# Side-chain swaps in a minibinder for an archaeal sensor histidine kinase

The target is a sensor histidine kinase from Archaea, possibly a single domain of it.

Target sequence: MAFTSASLDELLEMIGPEISSEEHVLTSTDDCNLWVRQYTGRVVEPMLSKIEGIADIMEIVSPLQHALDNTYHRAYDSEQGREVKVRHVFGQKGYLVQIIDEGKGFEPEPIIKAFQEGKEQRYAHYNYNGWMFRTLNKNDILARIDSSTKPPTGTTVSIAYLYKTP

Starting binder sequence: MTDDELLDGVEKLLGMAAQEPAAIEKAVRAFIDTASPSDRETVREILEEAGMPDHPAVQILYKVLNE

Predicted complex (target, then binder):
């Protein structure tokens, strides 16, 4: 099961001691797409061969793209100018990325349960991107989704990738 | 194609939003070329329910479907 019950602290422990971290603030769909393009070449390509269970760069890029699409197309209703934060942490044993928005939020637990029970939602819904859930669940990606419809509203998608053990 | 295969195809194309438009179009045409007329109508329904009309891959999908 891809969706983890592990806390953020536990995910940070799994990737081991921090080597470095970065945070980027994006304010448009164009910013997001440009960032993904630059991130692919700068970060993903150099580390692809050491990530456990990954054969193709799009196995990392596609889930990230779907999580980013959830921000502007669902959380912000395509409103440009709103902020999306991308935080990434490089650890000794793995890598973690977070996509953070301050949008309307949703309740992820019923949706996660539906995918677990084979009653998956195949299309986008008002406050969430069903494609994100499908991609994360299908690819057995270590991911966590935290969201609140009560102030402070917003969604954080955390995705972790573990390195191959020597 | 099955509904799952059509959903998988659309999912992969939507994941390409940051790629060069020519690369997206090439992938879209390869996908649509394998789709029957019935499959193409199912893809239209999938896109309509997705509700992301300004998404780069959605725009290219509609362009190719409407040829």
């Amino acid at each position: 099961m891809a969706f983890t019950s592990a806390s953020l602290d536990e995910l940070l422990e799994m990737i081991g001691p921090e080597i470095s971290s970065e945070e980027h603030v994006l304010t448009s769909t164009d910013d997001c797409n440009l960032w993904v393009r630059q991130y692919t070449g700068r970060v993903v390509e150099p580390m692809l061969s050491k990530i456990e269970g990954i054969a193709d760069i799009m196995e990392i890029v596609s889930p990230l793209q779907h999580a980013l699409d959830n921000t502007y197309h669902r959380a912000y209703d395509s409103e440009q100018g709103r902020e999306v934060k991308v935080r990434h942490v490089f650890g000794q044993k793995g890598y973690l990325v977070q996509i953070i928005d301050e949008g309307k939020g949703f309740e992820p637990e019923p949706i996660i349960k539906a995918f677990q029970e084979g009653k998956e939602q195949r299309y986008a819904h008002y406050n969430y991107n069903g494609w994100m859930f499908r991609t994360l669940n299908k690819n057995d990606i270590l991911a966590r989704i935290d969201s609140s419809t009560k102030p402070p509203t917003g969604t954080t998608v955390s995705i972790a990738y573990l390195y191959k053990t020597p | 194609m099955t509904d799952d295969e059509l959903l998988d195809g659309v999912e992969k194309l939507l994941g390409m939003a940051a790629q060069e438009p020519a690369a997206i179009e090439k992938a879209v045409r390869a996908f649509i070329d394998t789709a029957s007329p019935s499959d193409r109508e199912t893809v239209r329904e999938i896109l309509e329910e997705a509700g992301m009309p300004d998404h780069p891959a959605v725009q290219i999908l509609y362009k190719v479907l409407n040829e």

All structures and binding outcomes here come from computation, not from experiment.

## 1. What does E11I do to the starting binder?

E11, in the binder's first helix, forms salt bridges with target R134 and K138, hydrogen-bonds to T135 and lies against H66 and W131. The mutant comes out behind in the prediction, so the starting design remains the template, the best design so far. Isoleucine keeps the contacts with H66 and W131, but losing the charged and polar links probably costs more than it returns in this pose.

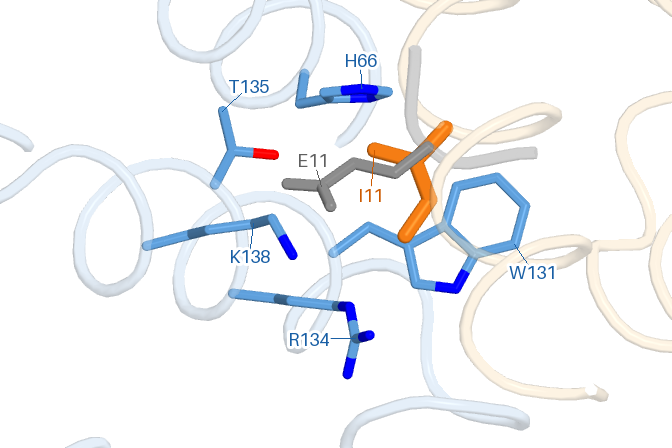
E11I beside target H66, W131, R134, T135 and K138, with the old side chain gray, the new one orange and target residues blue. Dashes in these pictures mark polar contacts in a single prediction; only those that persist from model to model count as bonds in the text.

## 2. How does A50I fare?

A50, in the binder's third helix, makes a backbone hydrogen bond to target R74. With the swap, the modelled interaction gets weaker. Isoleucine retains that bond and also reaches target W131, so the contacts do not explain the decline.

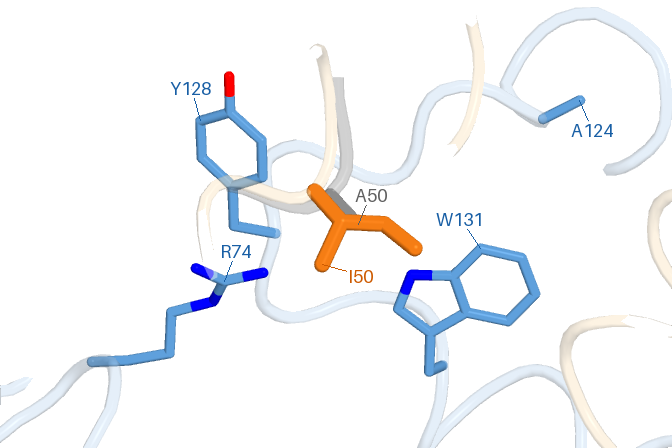
A50I with target R74, A124, Y128 and W131.

## 3. What happens with A17Y?

A17 sits in the loop after the binder's first helix, touching target Q65. This mutant is far less likely to bind, by the model, and cannot be placed reliably on the target. The large ring may be hard to accommodate while the rest of the binder is unchanged.

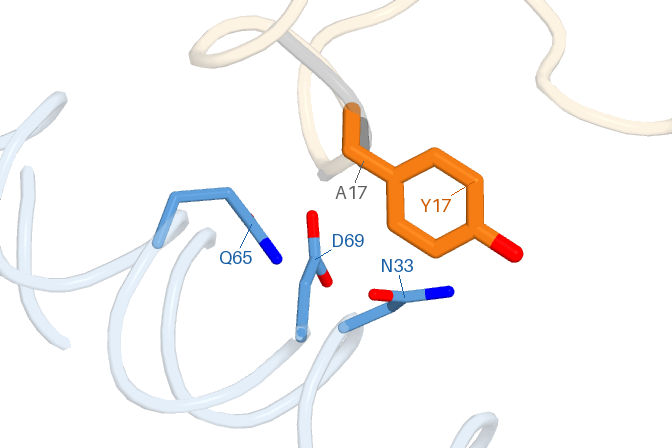
A17Y near target N33, Q65 and D69.

## 4. What about L7E, A17Y and A18S together?

Binder L7, in the first helix, rests against target W131 and R134. A17 touches Q65, while its loop neighbor A18 contacts target N33 and V36 and makes backbone hydrogen bonds to R37 and Q65. The trio is far inferior by the score and has no dependable pose. A17Y does poorly alone, so this says little about the other swaps.

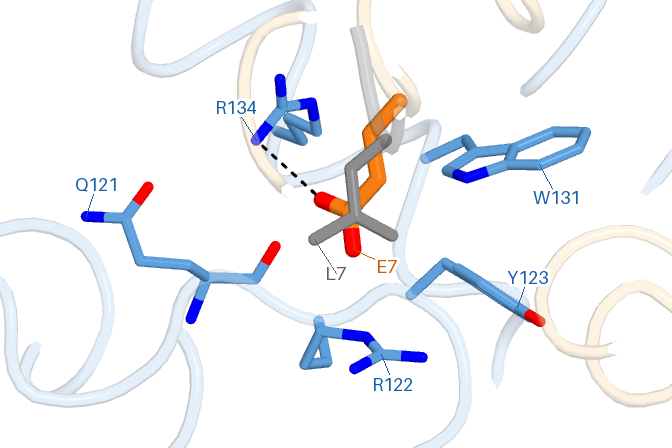
L7E among target Q121, R122, Y123, W131 and R134.

## 5. And D3E with A17Y and A18S?

Binder D3, early in the first helix, has no lasting contact with the target; A17 and A18 meet the target around N33, R37 and Q65. The mutant comes out far behind in the prediction, again with an uncertain placement. Lengthening an acid away from the interface apparently does not help the altered loop fit.

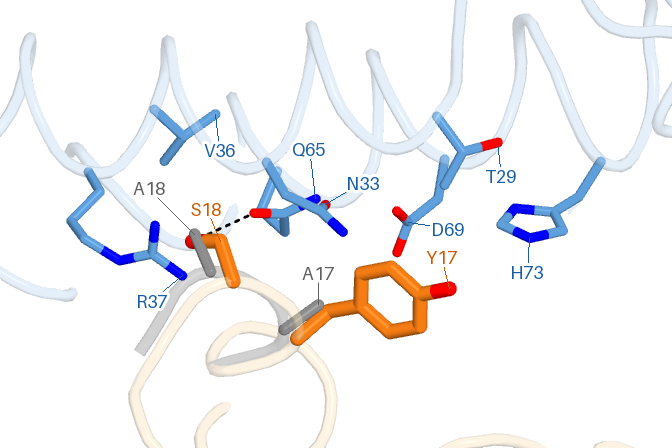
A18S and A17Y with target N33, V36, R37, Q65 and D69.

## 6. What follows from L7D, I46F and H55L?

Binder L7 touches target W131 and R134, and third-helix I46 touches Y123 and W131. H55, in a binder loop, hydrogen-bonds to target D69. The combination is predicted to be very harmful, and no convincing complex emerges. Charge or extra bulk beside W131 could be responsible, as could the loss of histidine's hydrogen bond.

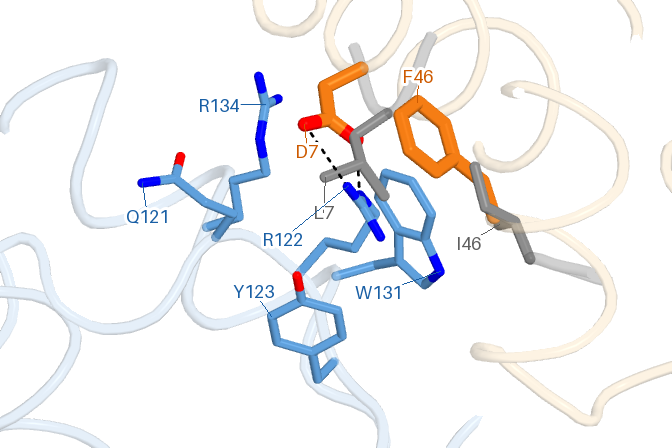
L7D and I46F beside target Y123, W131 and R134.

## 7. How does M16F affect the template?

M16, at the end of the binder's first helix, only grazes target M58. The mutant is inferior by the score. Phenylalanine does settle against M58, normally a comfortable hydrophobic pairing, so the contacts leave this result unexplained.

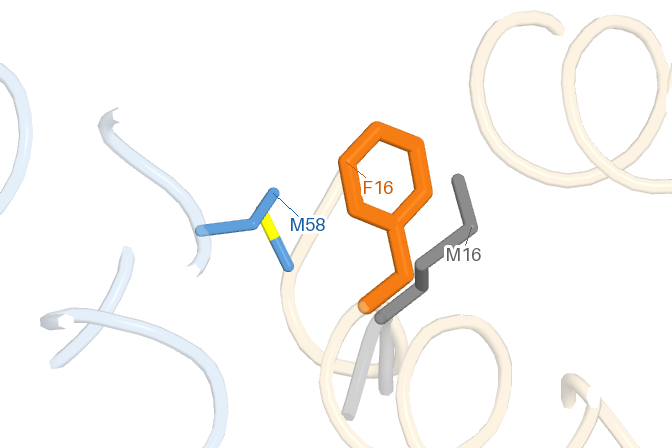
M16F next to target M58.

## 8. What do E11I, A17Y and A18S do in combination?

Binder E11 has its polar links to target R134, T135 and K138, A17 touches Q65, and A18 meets N33, V36, R37 and Q65. This mutant comes out ahead in the prediction and becomes the template, carrying all three swaps forward.

The binder shifts. Y17 now lies against target N33, Q65 and D69 and hydrogen-bonds to each, while S18 hydrogen-bonds to Q65 and keeps the backbone bond to R37. Hydroxyl groups suit such a polar patch. I11 rests on target W131 as binder L7, V10 and I46 leave it, and binder L13 and M16 close against target M58.

E11I and A17Y are each unfavorable alone, and the loop pair fares badly in both mutants that keep E11. One plausible reading is that removing the glutamate's links frees the binder to move to where tyrosine fits.

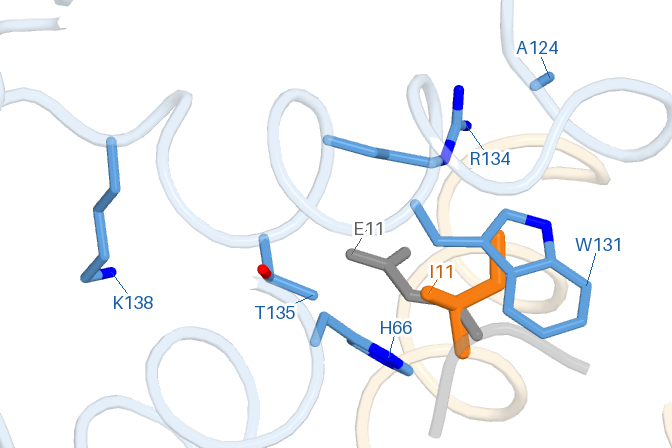
E11I with target H66, W131, R134, T135 and K138.

## 9. Where do I11Q, S18D and E49M lead?

Binder I11 touches target W131, S18 hydrogen-bonds to R37 and Q65, and third-helix E49 just brushes H125. The modelled interaction gets much weaker, with no trustworthy pose. Glutamine gives up a hydrophobic partner for W131 and aspartate replaces a neutral hydroxyl with a charge; either might matter, but no swap is isolated.

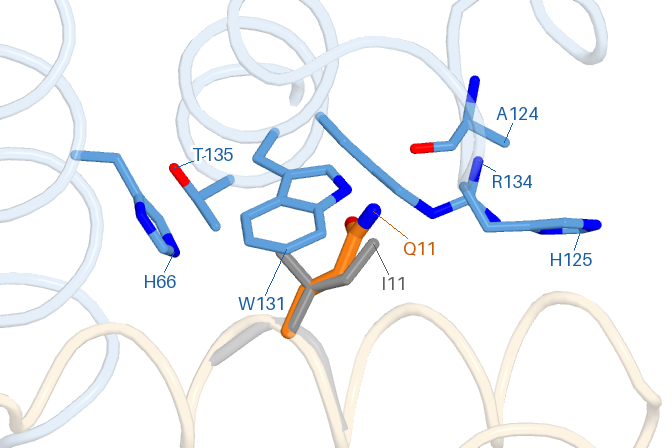
I11Q laid onto the earlier design's pose, with target H66, W131, R134 and T135.

## 10. How do L7M, L13I and S18L turn out?

In the template, L7 leans on target R134, L13 leans on M58, and S18 sits by N33, R37 and Q65. By the model, the mutant is much less likely to bind, and its position is unresolved. S18L is the most drastic change chemically, putting a bulky nonpolar group in a polar spot, though the milder swaps may contribute.

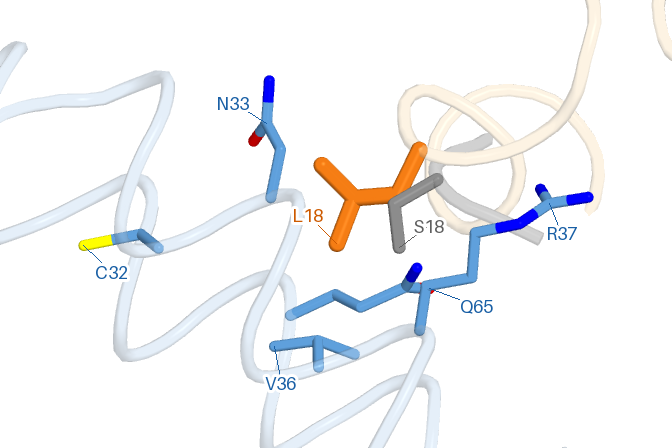
S18L near target N33, V36, R37 and Q65.

## 11. What is the effect of D8R?

D8, in the binder's first helix, forms a salt bridge with target R134. The swap is predicted to be very harmful, and the binder finds no reliable seat. Charge reversal is the likely cause: arginine removes the attraction and brings a positive charge toward target R134 and nearby K138.

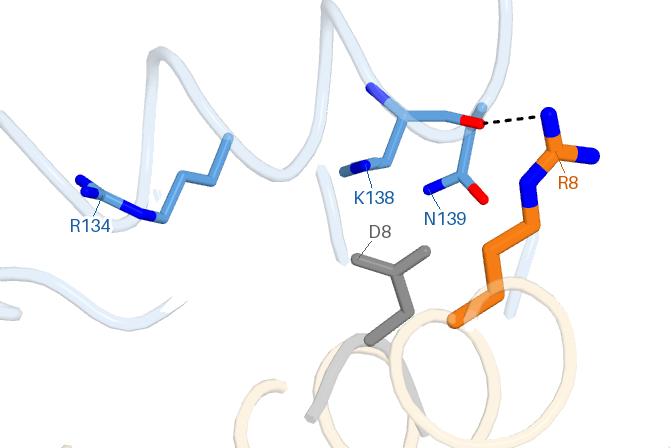
D8R with target R134, K138 and N139.

## 12. What does Q19Y bring?

Binder loop residue Q19 lies against target T40 and hydrogen-bonds to it. The mutant falls far behind in the prediction, without a well-defined pose. Tyrosine can also hydrogen-bond, but its rigid ring probably cannot reproduce the fit of a flexible glutamine.

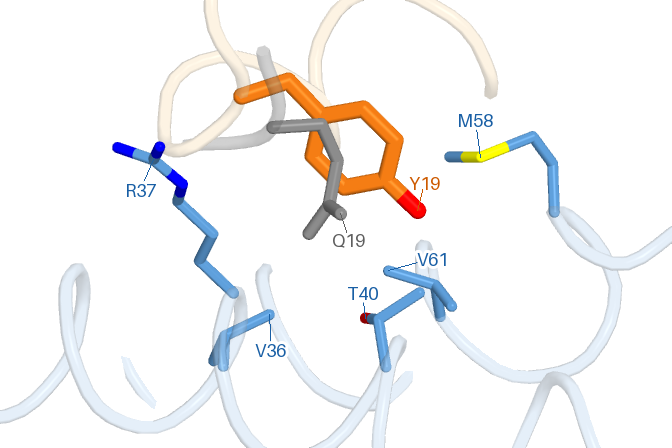
Q19Y beside target V36, R37 and T40.

## 13. What comes of L7K, I11F and K12D?

Along the binder's first helix, L7 touches target R134, I11 touches W131, and K12 lies against M58 with a backbone hydrogen bond to S62. The result is far inferior by the score, and the model cannot settle on an arrangement. Lysine may repel R134, phenylalanine may crowd W131, and aspartate lacks lysine's long carbon chain for M58. Their effects cannot be separated.

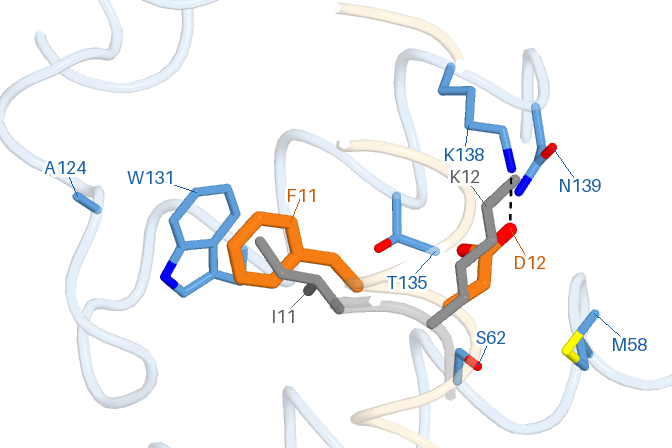
I11F and K12D with target M58, S62, W131 and T135.

## 14. How does the binder respond to K12S, Q19G and E20P?

Binder K12 contacts target M58 and S62, Q19 bonds to T40, and loop residue E20 is only marginally in touch with R37. The modelled interaction becomes much weaker.

S12 and P20 make no persistent contact, and G19 merely skims R37. The binder shifts: its L7 and V10 return to target W131, while L13 and M16 leave M58 and M16 also leaves V61. The renewed W131 contacts apparently do not make up for these losses.

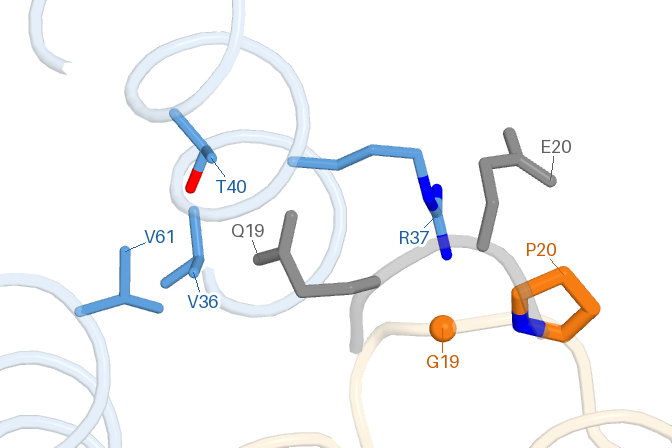
Q19G and E20P with target V36, R37, T40 and V61.

## 15. What do L14Y, G15V and M52L change?

Binder L14, in the first helix, and M52, in a loop, both touch target W131. G15 lightly brushes target V61, S62, Q65 and H66. This mutant is predicted to be far less likely to bind.

New contacts do form: Y14 hydrogen-bonds to target D69, V15 meets M58, S62 and Q65, and L52 moves to Y128. But the pose shifts, and the backbone bonds from binder I11 to H66 and K12 to S62 disappear. The added bulk may push the helix out of its close fit.

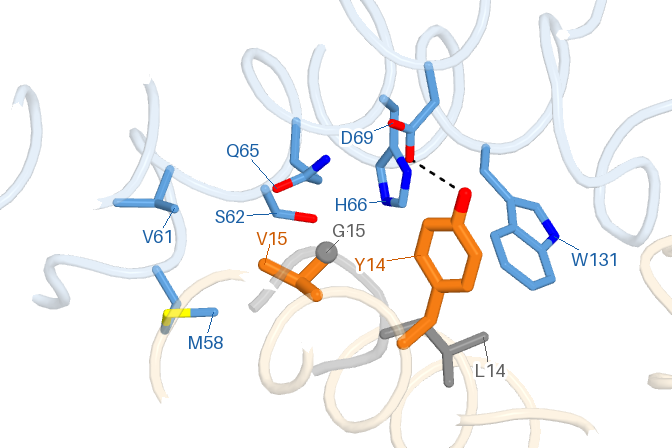
G15V and L14Y with target M58, S62, Q65, H66, D69 and W131.

## 16. What does M16F do in the current template?

Binder M16 now rests against target M58 and V61. The swap is predicted to be helpful, and this mutant becomes the template.

F16 keeps both partners and reaches target I57. Binder K12 also gains a salt bridge with D56, G15 a backbone hydrogen bond to H66, and E49 a contact with H125. The same swap is unfavorable in the starting design, where the ring meets only M58, so the shifted pose probably lets it cover more of this hydrophobic patch.

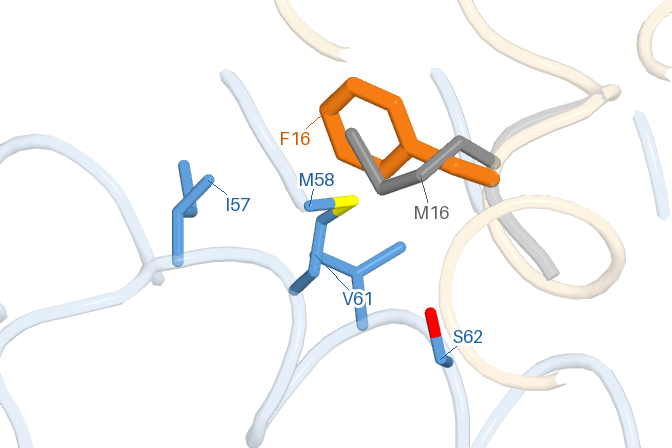
M16F with target I57, M58, V61 and S62.

## 17. What is the result of L7D, G15S and Q19I?

Binder L7 touches target R134, G15 makes its backbone bond to H66, and Q19 bonds to T40. The mutant comes out far behind in the prediction and lacks a credible pose. Isoleucine's side chain cannot hydrogen-bond, and even serine may be too large where glycine approaches so closely, but no single swap can be blamed.

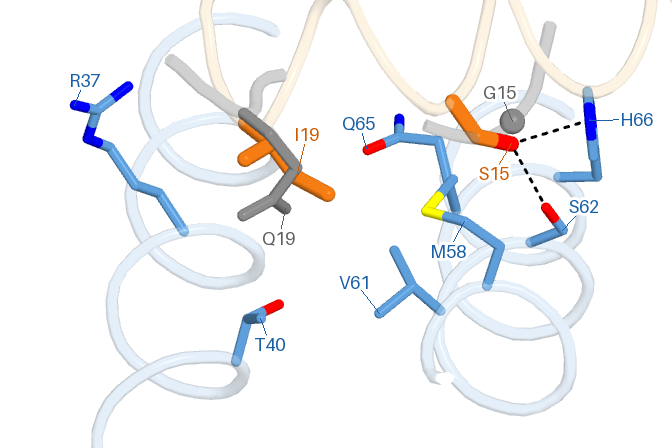
G15S and Q19I with target T40, S62, Q65 and H66.

## 18. How do L7E, E20D and A50I compare with the template?

Binder L7 touches target R134, E20 forms a salt bridge with R37, and A50 has no regular partner. Together the swaps are predicted to be harmless, leaving the design about level, and the template is kept. E7 adds a salt bridge with R134, D20 preserves the one with R37, and I50 reaches target W131. These effects may be small or may cancel.

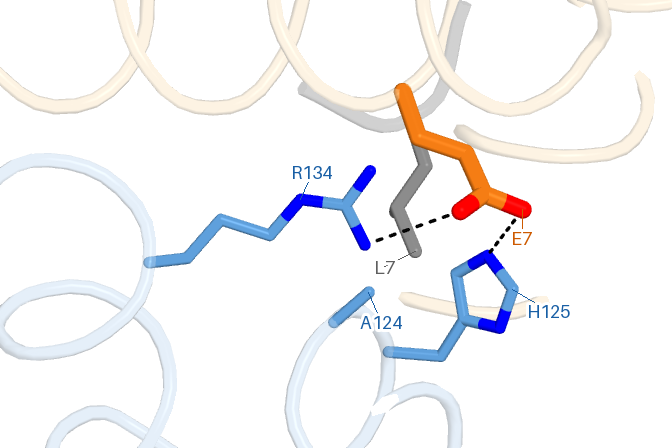
L7E with target A124, H125 and R134.

## Which design is best overall, and what does this target want?

Mutant 16, carrying E11I, M16F, A17Y and A18S, is the best. It is far superior to the start by the score, and its interface is predicted with confidence.

Final binder sequence: MTDDELLDGVIKLLGFYSQEPAAIEKAVRAFIDTASPSDRETVREILEEAGMPDHPAVQILYKVLNE

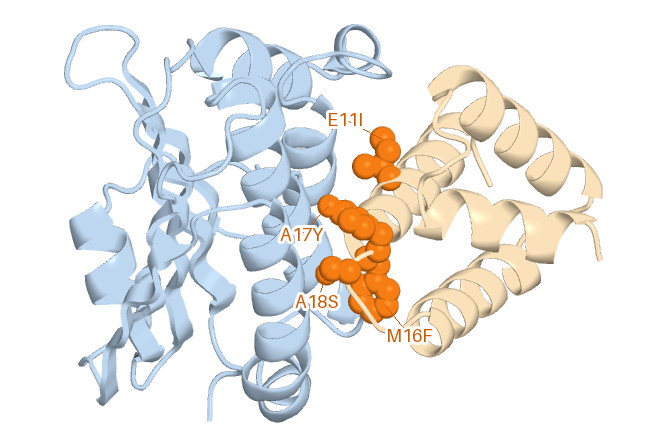
The whole final complex, with the target pale blue, the binder pale orange and side chains that differ from the start as orange spheres.

The predictions favor an interface carried by the binder's first helix and the loop after it. In the helix, they favor an acid at position 8 facing target R134, and hydrophobic I11 and L14 against W131. Binder K12 pairs with target D56 and E59, L13 touches M58, and an aromatic ring at 16 covers I57, M58 and V61. Glycine at 15 appears to let the backbone approach target H66, although it is never changed alone.

In the loop, the predictions favor hydrogen-bonding side chains: binder Y17 toward target N33, Q65 and D69, S18 toward Q65, and Q19 toward T40, with an acid at 20 near R37.

They disfavor arginine at binder position 8, tyrosine at 19 and, less certainly, added bulk at 14 and 15 or stripping the side chains from 12 and 19. They also argue against taking the favored swaps piecemeal: I11 and Y17 are predicted to help only when combined along with S18, and F16 only once those three are in place.